Biochemist: This site on the NADP-dependent oxidoreductase domain-containing protein mixes aromatic and aliphatic side chains with many arginines. How does an 87-residue minibinder cover the greasy parts while accommodating all that positive charge?

The target sequence is MTCSWAPVQLGRTDLRVVPLGLAASYGIGDKDVERAFERGLNLYYWGSQRSPEFGRALKRIASRDRGKVVTVIQSYARSPSRIARSLENALRALRLEYADVLLLGWWNLPPHERILAGAADLVRRGKARHLMLSCHHRPTFPALARDPRVGLLMLRYNAAHPGAEWDVFPHLESNRPGVVAYTTTSWRQLLDPAFVPTGERVPTGTDCYRFVLSSPYVDACYTGPRNGAELDSAMRALDLGPMNEEELAWMRRVGANVRERTRLRARGMSLADRLMNFLSGFGFRTAGELPRSGG

The starting binder is MEELSKEELQVRAAVLFNSAVQYISDETGESVEDVAEALVPVFLKELKKIDIEEVENSNFSTERFSDEPLKDLDKSVFLQILRLVQS

Structural biologist: We can compare variants with a template, the best design so far. All structures and binding effects here come from prediction, not from laboratory measurement.

Biochemist: Binder F65, in a loop, rests against target W187, F278, G281 and F282, and its backbone hydrogen-bonds to Y26. Does F65L make a weaker binder?

Structural biologist: Yes, far weaker in the prediction. Leucine keeps W187 and F282 but loses the other contacts. It probably covers this aromatic patch less well than a ring does in this setting. The starting design remains the template.

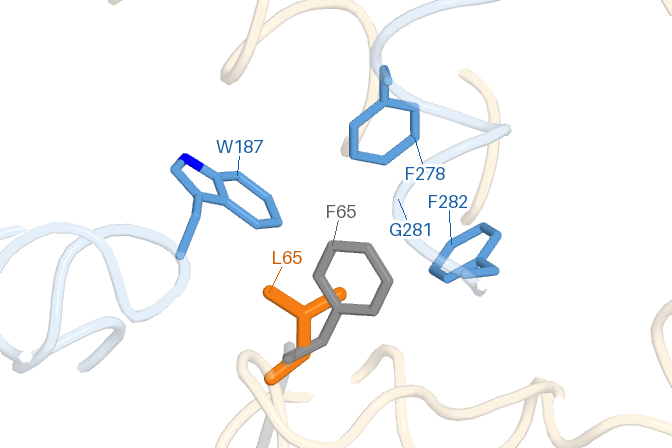
F65L beside target W187, F278, G281 and F282, with the old side chain gray, the new one orange and target residues blue. Dashes in these pictures mark polar contacts in a single prediction; only those that persist from model to model count as bonds in the text.

Biochemist: Binder V11, in helix 1, touches target Y76. Would V11D help or hurt?

Structural biologist: It is predicted to help. Aspartate lies against target A77 and R78 and forms a salt bridge with R82. A carboxylate likely suits these arginines better than a nonpolar valine. V11D enters the template.

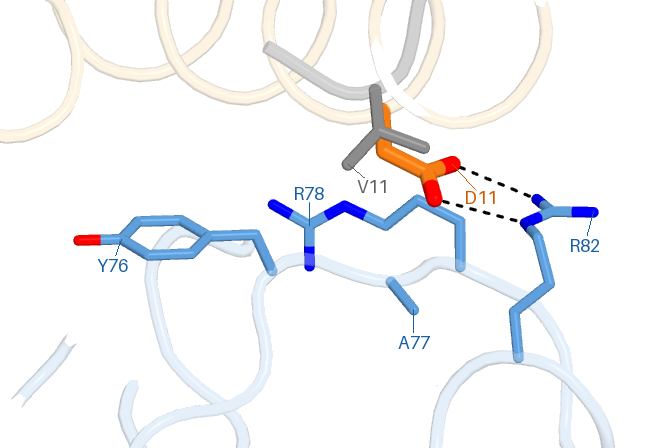
V11D with target Y76, A77, R78 and R82.

Biochemist: The binder's loop residue E63 leans on target R226 and forms a salt bridge with it. Tell me whether E63L gains or loses affinity.

Structural biologist: It loses predicted affinity. Leucine only grazes target R188 and R226, so the likely cost is an ion pair surrendered with little packing in return. E63 stays.

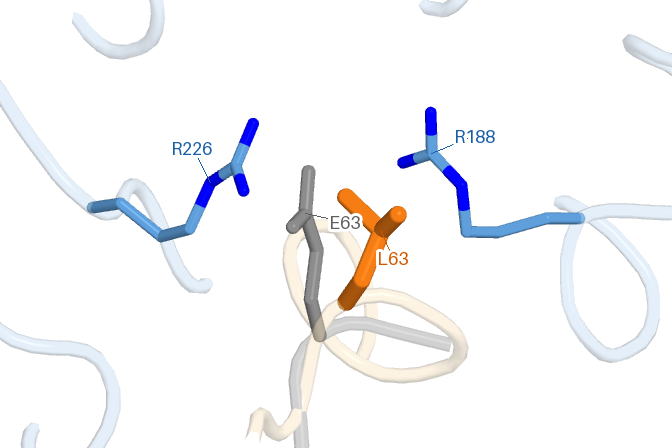
E63L near target R188 and R226.

Biochemist: Binder D26, in helix 1, has a salt bridge to target R156, a hydrogen bond to W187 and contact with H161. What is the expected outcome of D26M?

Structural biologist: Binding is likely much impaired relative to the template. Methionine sits against R156 and H161, but the salt bridge and hydrogen bond vanish. Bulk apparently cannot replace the carboxylate, so D26 is retained.

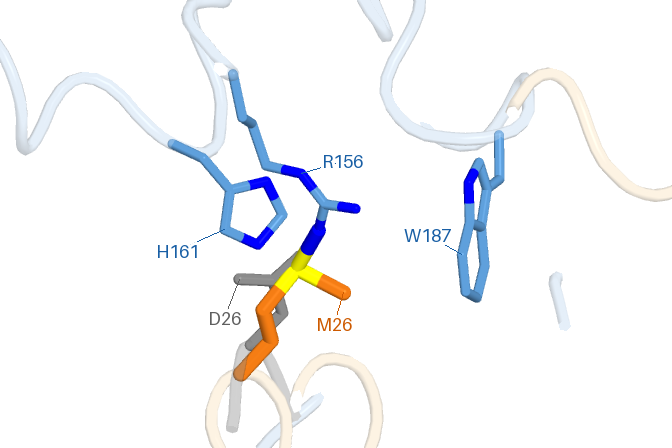
D26M with target R156, H161 and W187.

Biochemist: In the binder's loop, F60 touches target F282 and F284, while F65 touches W187, F278 and F282. How does F60L with F65L change binding?

Structural biologist: It leaves predicted binding about as is, and the template stands. L60 meets target G283, while L65 touches W187 and makes a backbone hydrogen bond to Y26. Binder E54 also picks up target F284 and R285. That might compensate, but the contacts don't really explain why the pair is tolerated when F65L alone was so costly.

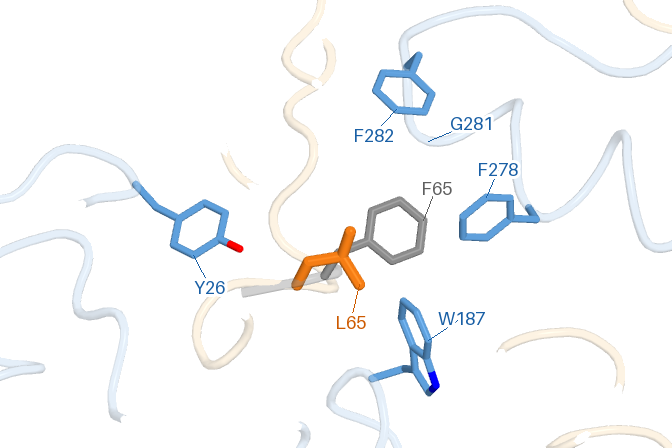
F65L with target Y26, W187, F278, G281 and F282.

Biochemist: Binder A20, in helix 1, sits against target F278, and F60 against F282 and F284. Does A20L with F60I reduce binding?

Structural biologist: Yes, it sharply reduces predicted binding, and neither is kept. L20 reaches target L275 as well as F278, while I60 holds only F282. Binder F43 loses L275, and binder S61 loses its backbone hydrogen bond to F282. Crowding at position 20 or a disturbed loop could be responsible.

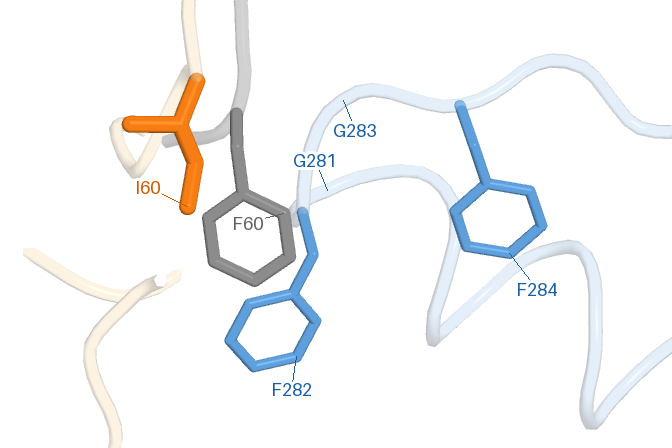
F60I with target G281, F282, G283 and F284.

Biochemist: Take A20 again, facing target F278. Does A20E alone weaken the binder?

Structural biologist: Yes, it is predicted to be much weaker. No reliable pose emerges, so I can't describe new contacts. A larger, charged side chain is plausibly a poor fit against this hydrophobic surface. We keep alanine.

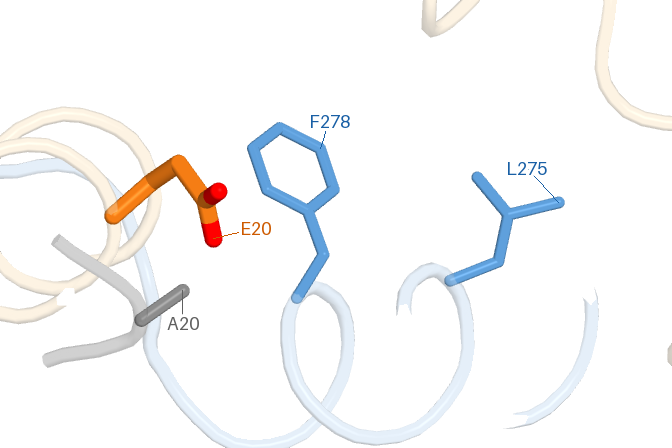
A20E near target L275 and F278.

Biochemist: Binder F43, in helix 2, contacts target L275, and E63 pairs with R226. Would F43E with E63R help or hurt?

Structural biologist: It hurts badly in the prediction, so the template is unchanged. E43 still meets L275, now putting charge against a leucine. R63 loses R226 and merely brushes target R188. Both look unfavorable, and losing that salt bridge echoes E63L, but I can't divide the blame.

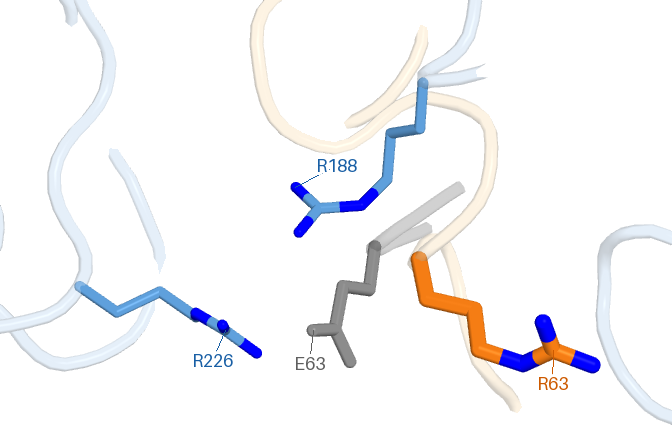
E63R near target R188 and R226.

Biochemist: Binder R12, in helix 1, touches target Y76, while V40, in helix 2, has no consistent target contact. Does R12Y with V40T gain or lose affinity?

Structural biologist: It gains predicted affinity, and both mutations join the template. Y12 still touches Y76, and T40 makes no lasting contact. Elsewhere, binder E27 gains a salt bridge to target R274, while binder D26 loses its hydrogen bond to W187. Removing a positive charge near an arginine-rich surface may help, though neither mutation is assessed alone.

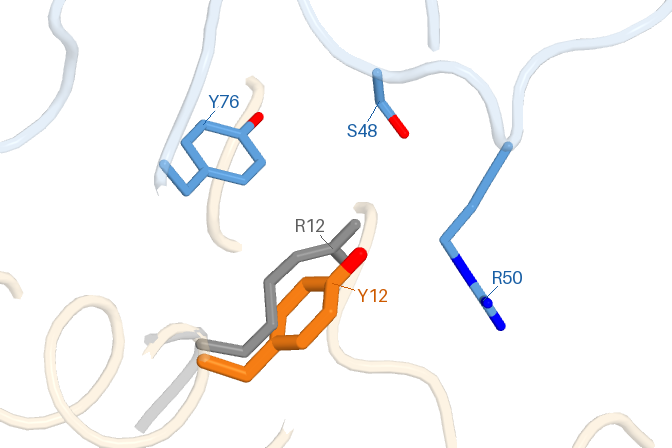
R12Y with target S48, R50 and Y76.

Biochemist: Two binder loop residues: S66 touches target W187 and hydrogen-bonds to Y26 through its backbone, and L73 touches F282. What do you expect of S66H with L73E?

Structural biologist: Likely far poorer binding than the template, which stays. H66 keeps the Y26 bond but trades W187 for R188, and E73 leaves F282 for target R50. Giving up nonpolar contact with F282 may be the cost, although the histidine could contribute.

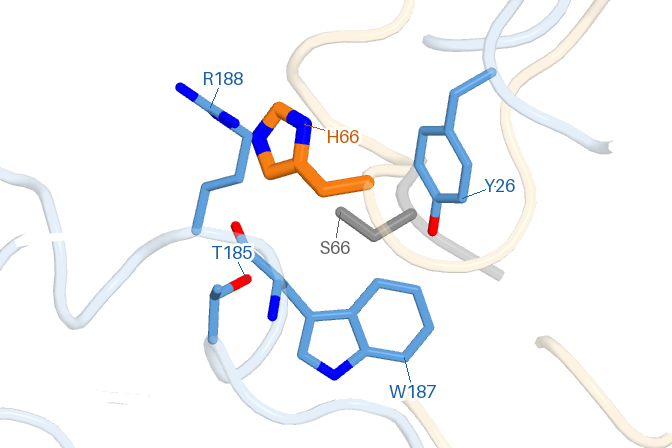
S66H with target Y26, T185, W187 and R188.

Biochemist: How does A20M, replacing the methyl group against target F278, change binding?

Structural biologist: It severely erodes predicted binding and is not adopted. Methionine reaches target L275, F278 and L279, but binder S19 loses F278 and binder F43 loses L275. Every larger residue tried here fares badly, suggesting that close packing leaves room only for something small.

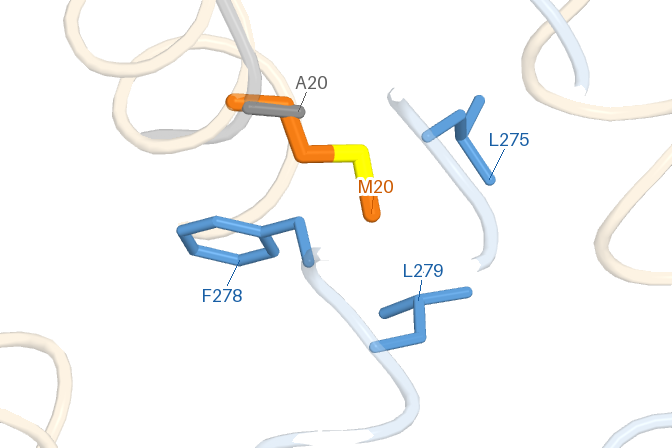
A20M with target L275, F278 and L279.

Biochemist: Binder I24, in helix 1, lies against target L271 and R274. Binder E68, in helix 4, now nestles among target A24, S25, Y45 and G47, hydrogen-bonding to A24, S25 and, through its backbone, Y26. Does I24Q with E68Q reduce binding?

Structural biologist: Yes, the prediction is a reduction, so both original residues stay. Q24 hydrogen-bonds to R274 but loses L271. Q68 keeps the Y26 bond but moves to target W106, Y182, T183 and W187, hydrogen-bonding to T183. Either the lost hydrophobic contact or the displaced polar network could account for it.

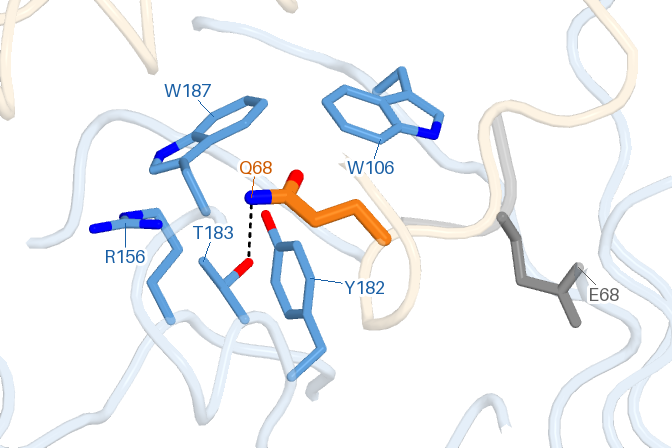
E68Q with target W106, R156, Y182, T183 and W187, the old binder laid onto the new pose.

Biochemist: Return to binder S66, by target Y26 and W187, and binder L73, on F282. Does S66D with L73I make a weaker binder?

Structural biologist: No, a stronger one by prediction, and this becomes the template. D66 keeps its earlier contacts, adds hydrogen bonds to target Y26 and T185, and lies against R188. I73 stays on F282. Richer hydrogen bonding with the nonpolar contact preserved is a plausible reason, but the credit belongs to the pair.

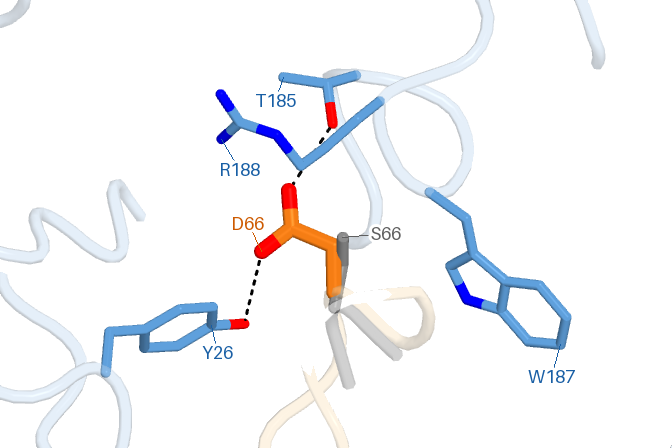
S66D with target Y26, T185, W187 and R188.

Biochemist: Binder D11 now touches target Y76 and forms a salt bridge with R82, while F65 covers W187, F278, G281 and F282. Would D11F with F65L help or hurt?

Structural biologist: It is expected to hurt greatly, and neither is carried forward. The pose is too uncertain to read contacts from. Losing the carboxylate, the ring at position 65, or both could explain it.

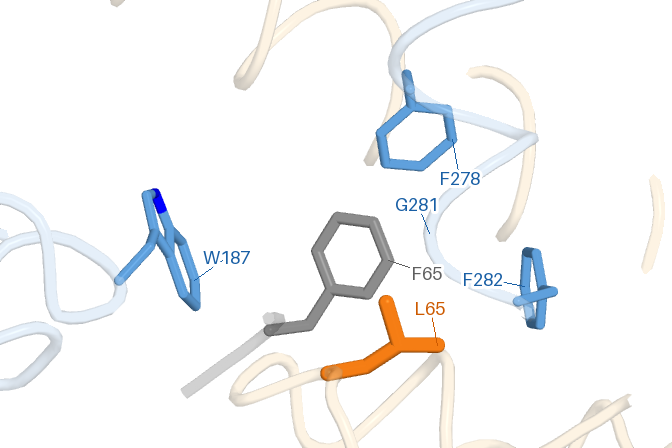
F65L near target W187, F278, G281 and F282.

Biochemist: Which design is best overall?

Structural biologist: The one carrying V11D, R12Y, V40T, S66D and L73I. Its predicted binding is far better than the start's, and its interface is modelled with confidence.

Its sequence is MEELSKEELQDYAAVLFNSAVQYISDETGESVEDVAEALTPVFLKELKKIDIEEVENSNFSTERFDDEPLKDIDKSVFLQILRLVQS

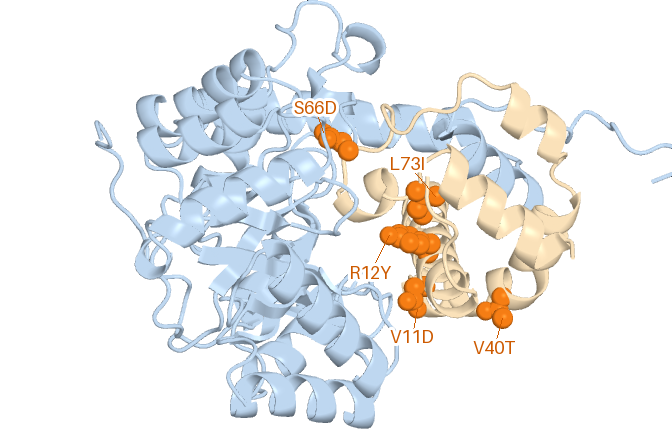
The final complex, with the target pale blue, the binder pale orange and side chains that differ from the start as orange spheres.

Biochemist: So what does this target want from a binder?

Structural biologist: The predictions favor carboxylates facing its arginines: binder D11 at target R82, D26 at R156 and E63 at R226. Single mutations support each. Binder D66, near target T185 and R188, and E68, by A24 and S25, also look suitable, as does Y12 against Y76, though that evidence comes from paired mutations.

Along the target's hydrophobic stretch from L271 to F284, they favor a small residue at binder position 20 and nonpolar side chains at 24, 43, 60, 65 and 73, with the evidence at 24, 43, 60 and 73 again from pairs. Phenylalanine is the safer choice at 65, since leucine is tolerated only alongside F60L. Avoid enlarging A20, stripping the acids that pair with arginines, or putting charge on that hydrophobic stretch.